# Tuning an antibody interface against a CBS domain-containing protein

The target, a CBS domain-containing protein from Bacteriovoracales: MENMTANMYVISNLTFLAPESTVFDAYERMKRDQIHHIPVVANGEAIGIISDRDLQFVTLAGNSQNIKCKDIMTEAPVIVDTTTPLTDVADLMIGKKVNSVLINNSEGKVVGIFTSTDALKLLATQK

The starting antibody Fv: VH: QVQLVQSGSELKKPGASVKVSCKASGYTFTYGALNWVRQAPGQGLEWMGWIKTRAGVPTYAQGFTGRFVFSLDTSVSTAYLQISSLKAEDTAVYYCARDGEGKGGAYYYDLAFGVWGQGTTVTVSS VL: DIQMTQSPSTLSASVGDRVTITCRASQSVRSWLAWYQQKPGKAPKLLIYKASTLQSGVPSRFSGSGSGTEFTLTISSLQPDDFATYYCQQYISIEVTFGQGTKLEIK

Predicted starting complex, target first:
């Protein structure tokens, strides 16, 4: 556990959305890929994160095809590099009061995500 | 190349207002946040807060929730710090600063402040 | 909030000396600590982030160490250009805080 880094959560087929994607598009991607958080990416750079909680609020309002991801996303997401120890990432999430963190490679491209659920799964599978 | 260029020095009387600008270039302004930092004469650095640059949502540090207002004009990639009802104790250098690396448009939020404006001196004297 | 305390407040040293400056946090900040150099009349310059990672373009004589609550900035062989004030900064929380600064005077 002490040697675990954010590199463990780099994903070769990372799901992401454009800022102009609709909330409906986000909902369909979350359902298809069975995920609860999607980065919003422009020109290879992360600009926000959308959660299924964000979508539930808009879906109840019945306007998911007219609202864009850029309009409801959490902006200025917390981002770490691939070499960051997961214990440092977890404490950063506590200090910044966020439930997810994006992972960039050395070129500034978003390559992964680490969530509070990932932290719980990791703890649960330690034996 | 990523740059933050601030407006020039200001000399003000107590009770007046000032508006300091911070113009960004070399990256997409709306893809992040800008921080404001104060340094009183002979004193250390003091974080005042930040503003998310697309939606214009500010967060103010404790002690800066009254007379200090962060704002934006995204059409000219510029952030503003407005200080109202100026007091002598507001005499300081005011910096804008950005998270992450300062080159190539790449952003690494939470990599400390890698890019700083040159500072704007505000002097409040009677 | 997390208080950052630097020591010493002022340090005098000669060219060629090994210099250390310490920073203590009131609670653990893990590795989320940065060091800045500020010369008179200039904006601060980032030297080190994540406690020990050297910022691009910073001379290798600068190094950082520590984790948790105690951190050091080391200059292995002091140069005349290193006259400045140095600040540590925690950035683990939303409200970032700086140390009070250490003025390095070269004799």
């Amino acid at each position: 556990m002490e040697n675990m880094t954010a590199n463990m959560y780099v994903i070769s087929n990372l799901t992401f959305l454009a800022p102009e994607s609709t909330v409906f598009d986000a909902y369909e991607r979350m359902k298809r890929d069975q995920i609860h958080h999607i980065p919003v990416v422009a020109n290879g750079e992360a600009i926000g994160i959308i959660s299924d909680r964000d979508l539930q609020f808009v879906t109840l309002a019945g306007n998911s095809q007219n609202i864009k991801c850029k309009d409801i996303m959490t902006e200025a997401p917390v981002i770490v590099d691939t070499t960051t120890p997961l214990t440092d990432v977890a404490d950063l999430m506590i200090g910044k009061k966020v439930n997810s963190v994006l992972i960039n490679n050395s070129e500034g491209k978003v390559v992964g995500i680490f969530t509070s659920t990932d932290a719980l799964k990791l703890l649960a599978t330690q034996k | 190349q990523v740059q933050l260029v601030q407006s020039g020095s200001e000399l003000k009387k107590p009770g007046a207002s000032v508006k300091v600008s911070c113009k960004a270039s070399g990256y997409t302004f709306t893809y992040g946040a800008l921080n404001w930092v104060r340094q009183a004469p002979g004193q250390g650095l003091e974080w005042m807060g930040w503003i998310k640059t697309r939606a214009g949502v500010p967060t103010y540090a404790q002690g800066f929730t009254g007379r200090f207002v962060f704002s934006l004009d995204t059409s000219v990639s510029t952030a503003y710090l407005q200080i109202s009802s100026l007091k002598a104790e507001d005499t300081a250098v005011y910096y804008c600063a950005r998270d992450g690396e300062g080159k190539g448009g790449a952003y690494y939020y939470d990599l400390a402040f890698g890019v700083w404006g040159q500072g704007t001196t505000v002097t409040v004297s009677s | 909030d997390i208080q950052m305390t630097q020591s010493p407040s002022t340090l005098s040293a000669s060219v060629g000396d090994r210099v250390t400056i310490t920073c203590r946090a009131s609670q653990s900040v893990r590795s989320w600590l940065a060091w800045y150099q500020q010369k008179p009349g200039k904006a601060p310059k980032l030297l080190i982030y994540k406690a020990s990672t050297l910022q691009s373009g910073v001379p290798s004589r600068f190094s950082g160490s520590g984790s948790g609550t105690e951190f050091t900035l080391t200059i292995s062989s002091l140069q005349p250009d290193d006259f400045a004030t140095y600040y540590c900064q925690q950035y683990i929380s939303i409200e970032v805080t700086f140390g009070q600064g250490t003025k390095l005077e070269i004799k």

The site combines helix, strand and loop. The heavy chain meets the target's E75–A76–P77 loop and neighboring I79, while the light chain covers a target helix bearing D88, D91, L92 and K96. Numbering runs sequentially along each chain.

Every structure and binding outcome here comes from prediction, and nothing has been measured. Each round makes one or two swaps in the template, the best design so far, and is judged against it.

## The light chain and the target helix

Round 1 tries light-chain I92P, and predicted affinity is much lower. The isoleucine in CDR-L3 rests against target D91 and L92, but with proline the antibody has no reliable modelled placement. Proline restricts the backbone, which may disturb a loop whose neighboring residues hydrogen-bond to target G95 and K96 through their main chain.

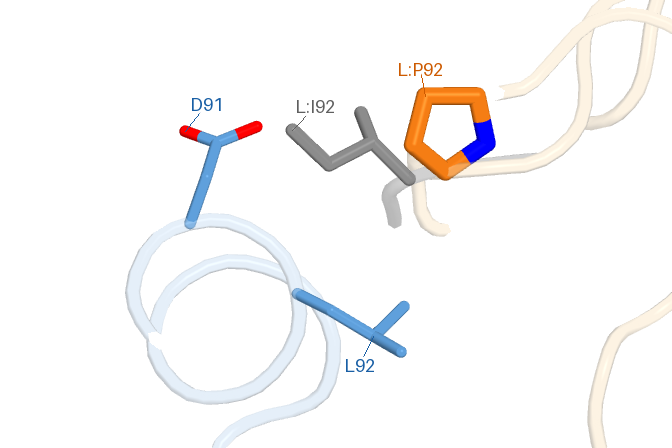
Light-chain I92P beside target D91 and L92, with the old side chain in gray, the new one in orange and target residues in blue. Only one of the repeated predictions is pictured each time, with dashes for its possible hydrogen bonds; the text goes by what most predictions agree on, which may be fewer bonds.

In round 2, light-chain K50H leaves predicted affinity about the same. The CDR-L2 lysine forms a salt bridge with target D81. Histidine instead hydrogen-bonds to target D88, while light-chain S31 loses its own bond to that residue. The salt bridge looks replaceable, and the template keeps K50.

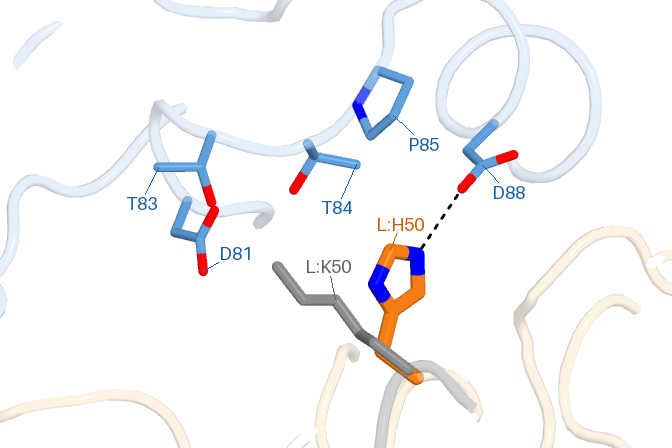
Light-chain K50H with target D81, T84 and D88.

Round 3 pairs heavy-chain A106K with light-chain I92W, and is predicted to weaken binding greatly. The alanine only grazes target E45 and G108, while the isoleucine lies against the target helix. No convincing complex emerges. Tryptophan may be too bulky there, though the added lysine could also be responsible.

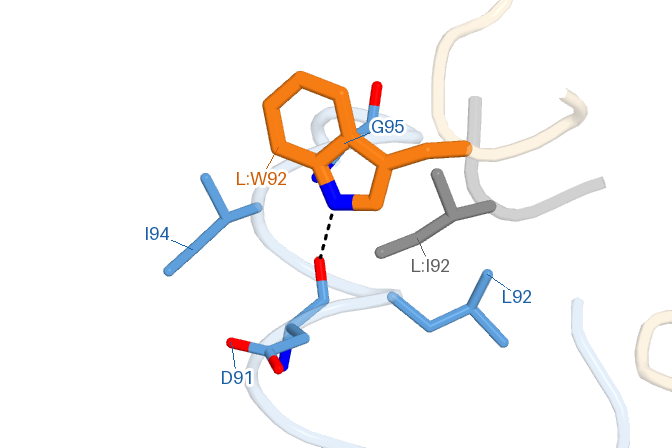
Light-chain I92W near target D91, L92 and G95.

## The heavy chain along the E75–I79 stretch

Heavy-chain G32E and K52L come together in round 4, and predicted affinity is far lower. G32 in CDR-H1 just brushes target A76. K52 in CDR-H2 lies against target E75 and A76 and hydrogen-bonds to the E75 backbone, which a leucine side chain cannot do. Glutamate also brings bulk and negative charge near an acidic loop. The variant's placement is uncertain, and either swap could be the cause.

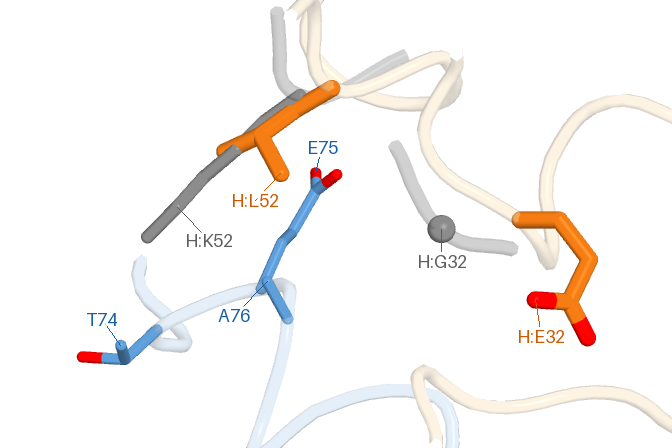
Heavy-chain K52L and G32E by target T74, E75 and A76.

Round 5's swap, heavy-chain D110N, is predicted to strengthen binding. In CDR-H3, the aspartate makes only glancing contact with target I79, and the asparagine is similarly light against target K96. Elsewhere, heavy-chain R54 now leans on target K70. Shedding a negative charge may suit this largely acidic site, but the contacts offer no clear explanation. N110 joins the template.

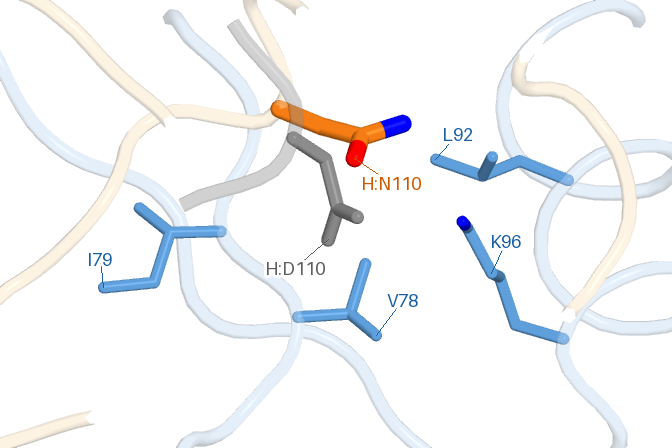
Heavy-chain D110N among target V78, I79, L92 and K96.

With heavy-chain R54L and light-chain I94P, round 6 gives much lower predicted affinity. R54 in CDR-H2 forms salt bridges with target D71 and E75 and hydrogen-bonds to the target's K70 backbone. Light-chain I94 makes a main-chain hydrogen bond with target G95 and nestles against K96 and K97. Leucine removes the charge and proline removes a backbone NH, so both are suspects, and the model finds no dependable binding position.

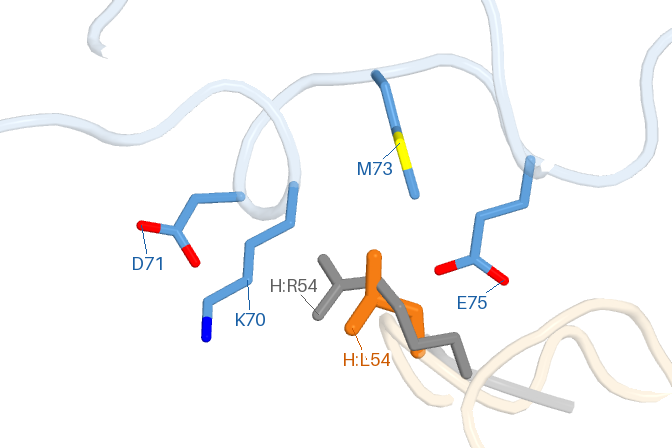
Heavy-chain R54L facing target K70, D71 and E75.

Round 7 combines heavy-chain R54Y and A55H, with essentially no change in predicted affinity. Tyrosine gives up the salt bridges but lies against target K70 and M73. Histidine keeps alanine's main-chain bond to target E75 and adds hydrogen bonds to that side chain and the target's K70 backbone. Heavy-chain T53 also gains a backbone bond to target E75. This network plausibly compensates for the arginine, but the template stays as it is.

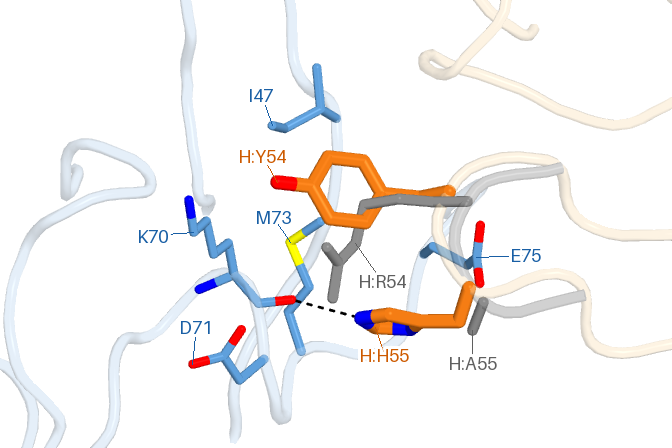
Heavy-chain R54Y and A55H with target K70, D71, M73 and E75.

Heavy-chain K52S plus Y108H, in round 8, is predicted to weaken binding sharply. Serine hydrogen-bonds to target E75 but loses the lysine's backbone bond and its packing along E75 and A76. Histidine sits closer against target I79 than Y108 does in this template, while heavy-chain Y109 loses that contact. The shorter reach at position 52 is a plausible cause, though the pair cannot separate the effects.

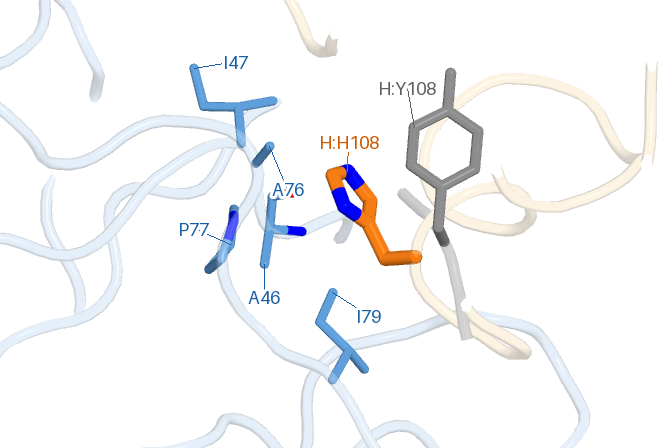
Heavy-chain Y108H near target A76, P77 and I79.

Round 9 makes heavy-chain K52N alone, and predicted affinity is again far lower. Asparagine hardly reaches target E75 and A76, and the hydrogen bond disappears. Heavy-chain Y108 takes over from Y109 against target I79, and light-chain W32 gains contact with target V80. Together with the leucine and serine variants, this suggests that position 52 needs a long side chain with a positive, hydrogen-bonding tip.

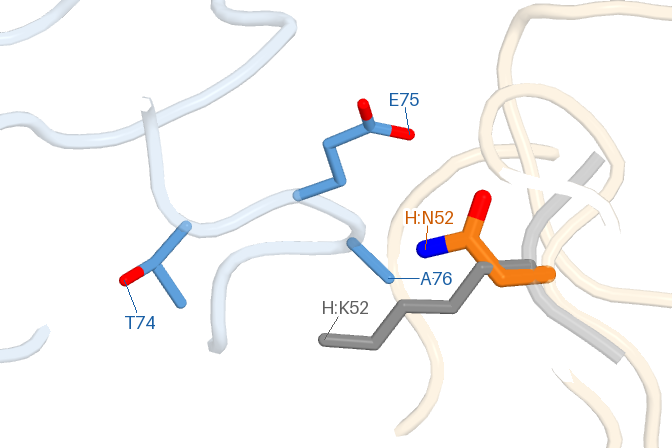
Heavy-chain K52N beside target T74, E75 and A76.

In round 10, heavy-chain R54E is predicted to weaken binding severely. It puts a negative charge where arginine pairs with target D71 and E75. Repulsion is the likely reason, although the variant yields no trustworthy pose in which to check.

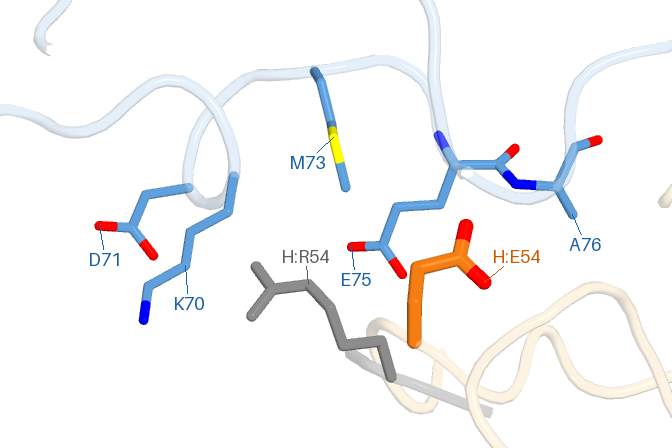
Heavy-chain R54E, laid onto the template's pose, with target K70, D71 and E75.

Round 11 brings heavy-chain K103R and Y109G, and predicted affinity is higher. Neither lysine nor arginine at 103 holds a steady target contact. Y109 rests on target I79 and N104, whereas glycine only skims target P77 and V78. Meanwhile, heavy-chain Y107 settles against target A76 and hydrogen-bonds to the backbone of A76 and P77. Glycine may give CDR-H3 the room and flexibility to reseat itself, but neither swap is tested alone. Both enter the template.

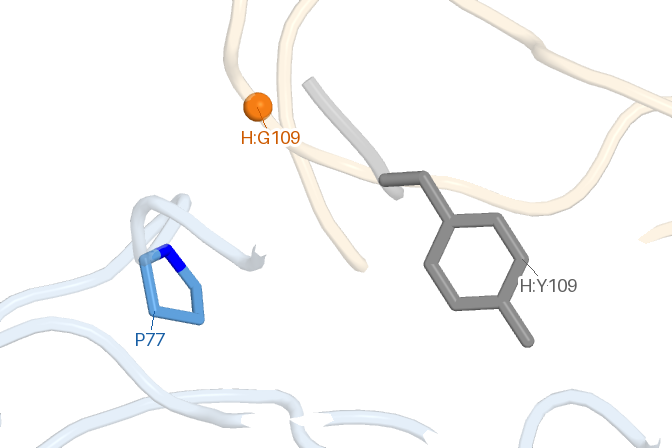
Heavy-chain Y109G near target P77, with the old binder laid onto the new pose.

## CDR-H2, CDR-L1 and the acidic patches

Predicted affinity is lower with round 12's heavy-chain R54I. Isoleucine keeps the main-chain bond and packing with target E75, but loses the salt bridges and the hydrogen bond to the target's K70 backbone. Heavy-chain K52 and Y107 also slip off target A76. New contacts, from heavy-chain T53 to target E75 and heavy-chain L111 to target L92, apparently do not cover the loss.

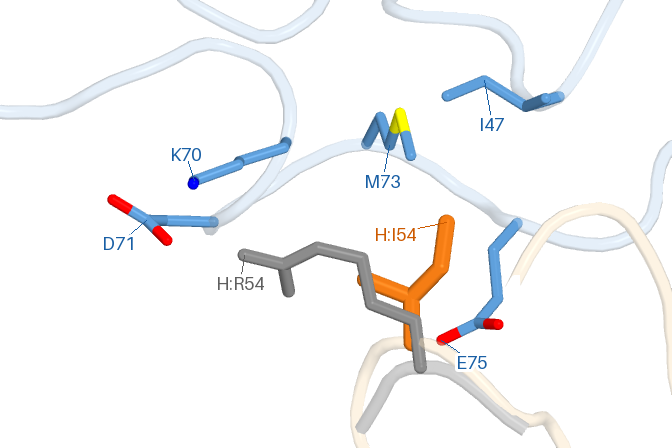
Heavy-chain R54I with target K70, D71, M73 and E75.

Round 13 tests heavy-chain R54N, which is also predicted to weaken binding. Asparagine preserves the hydrogen bonds to the target's K70 backbone and E75, yet cannot form salt bridges. Heavy-chain Y107 loses its bonds to target A76 and P77, though light-chain W32 picks up target V80. Keeping the K70 bond seems insufficient, so arginine's charge and reach probably matter.

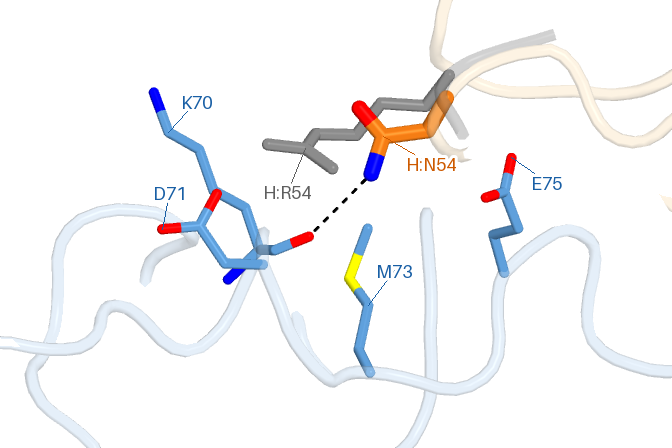
Heavy-chain R54N next to target K70, D71 and E75.

Heavy-chain A55S and light-chain W32F leave predicted affinity roughly level in round 14. Serine adds a side-chain hydrogen bond to target E75, while heavy-chain K52 loses its bond and R54 its salt bridge to that residue. Phenylalanine still covers target D88 and L92, but lacks tryptophan's contact with T84 and its bond to the D88 backbone. Light-chain R30 gains a salt bridge with target D88, and heavy-chain N110 a bond to the target's I79 backbone. Gains and losses appear to cancel, and neither swap is kept.

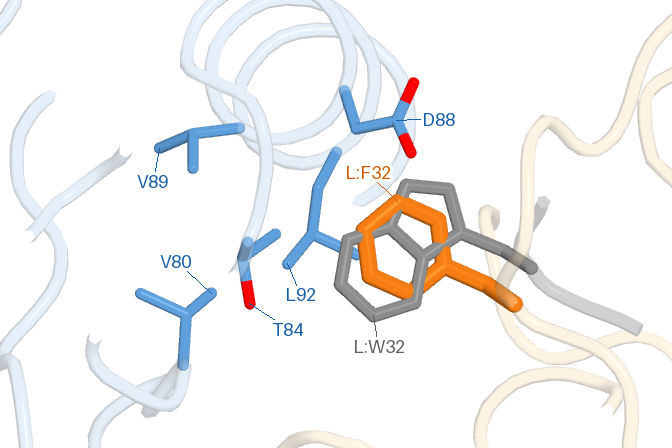
Light-chain W32F over target T84, D88 and L92.

Round 15 joins heavy-chain R54P with L111T, and predicted affinity is much lower. Proline retains only a faint touch on target E75, and threonine loses leucine's marginal contact with target K96. The antibody shifts: heavy-chain Y31 leaves target A42 and Y107 leaves target A76, while heavy-chain G109 and N110 find new contacts. Losing arginine's side chain and backbone NH could explain this, though L111T may contribute.

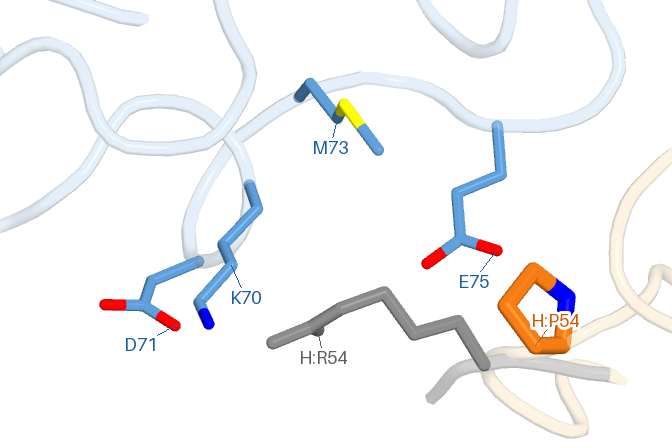
Heavy-chain R54P near target K70, D71 and E75.

For round 16, heavy-chain A33I and R54W are predicted to weaken binding drastically. A33 in CDR-H1 sits at the edge of contact with target A76, so isoleucine may crowd the loop. Tryptophan cannot reproduce arginine's salt bridges. With no credible complex to inspect, the blame stays unassigned.

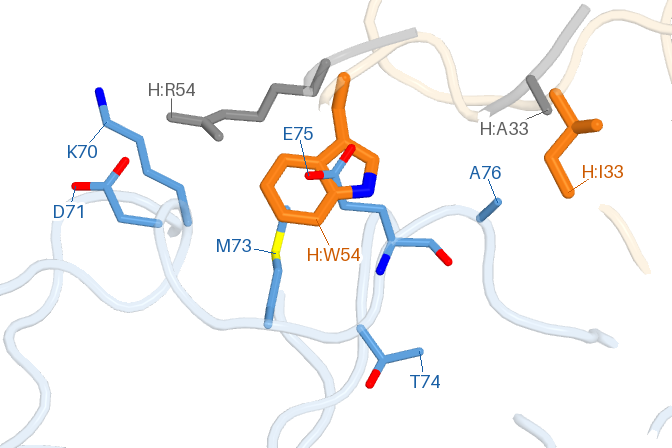
Heavy-chain R54W and A33I, laid onto the template's pose, with target K70, D71, E75 and A76.

Round 17 makes light-chain R30K, and predicted affinity is lower. In CDR-L1, arginine spreads across target T87, D88 and D91, forming a salt bridge with D91. Lysine keeps that bridge but no longer lies against T87 or D88. Arginine's broad, flat tip appears to offer something beyond charge.

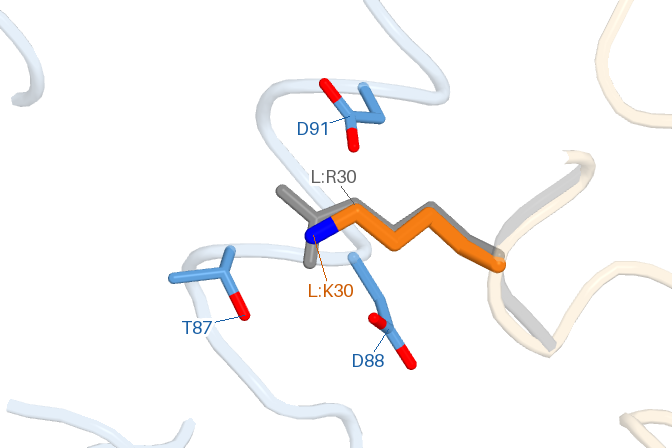
Light-chain R30K against target T87, D88 and D91.

## The whole interface

The best design is the round 11 template, carrying heavy-chain D110N, K103R and Y109G. Its predicted affinity is far higher than the starting antibody's, and its interface is modelled with confidence.

Its sequence: VH: QVQLVQSGSELKKPGASVKVSCKASGYTFTYGALNWVRQAPGQGLEWMGWIKTRAGVPTYAQGFTGRFVFSLDTSVSTAYLQISSLKAEDTAVYYCARDGEGRGGAYYGNLAFGVWGQGTTVTVSS VL: DIQMTQSPSTLSASVGDRVTITCRASQSVRSWLAWYQQKPGKAPKLLIYKASTLQSGVPSRFSGSGSGTEFTLTISSLQPDDFATYYCQQYISIEVTFGQGTKLEIK

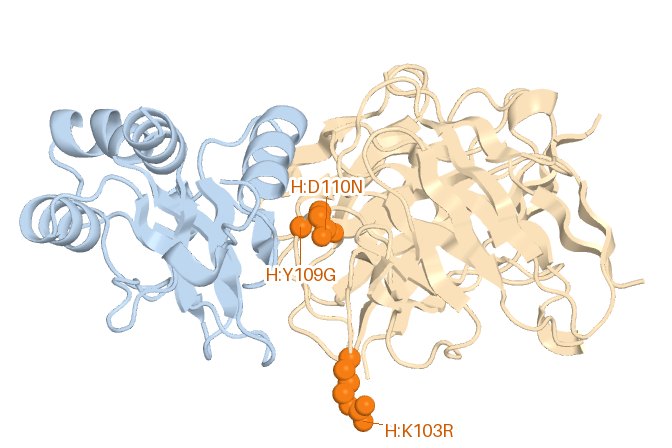
The final complex, with the target in pale blue, the antibody in pale orange and side chains that differ from the start as orange spheres.

Around target D71 and E75, the predictions favor long, positive side chains at heavy-chain 52 and 54. Every variant replacing K52 fares much worse. R54 is replaced without loss only by tyrosine accompanied by histidine at 55.

Along target A76–I79, they favor heavy-chain Y107 and Y108 packing against the surface and hydrogen-bonding to its backbone. Neutral asparagine is preferred to aspartate at heavy-chain 110, and glycine at 109 is favored in combination with R103.

On the target helix, the predictions favor arginine at light-chain 30, an aromatic ring at 32 and isoleucine at 92, with the CDR-L3 backbone bonding to target G95 and K96. Light-chain 50 accepts lysine or histidine.

The changes to avoid are negative charge at heavy-chain 54, shorter side chains at heavy-chain 52 and proline at light-chain 92. Proline at heavy-chain 54 or light-chain 94, and added bulk at heavy-chain 32, 33 or 106 or light-chain 92, also look risky, though those predictions come only from paired swaps.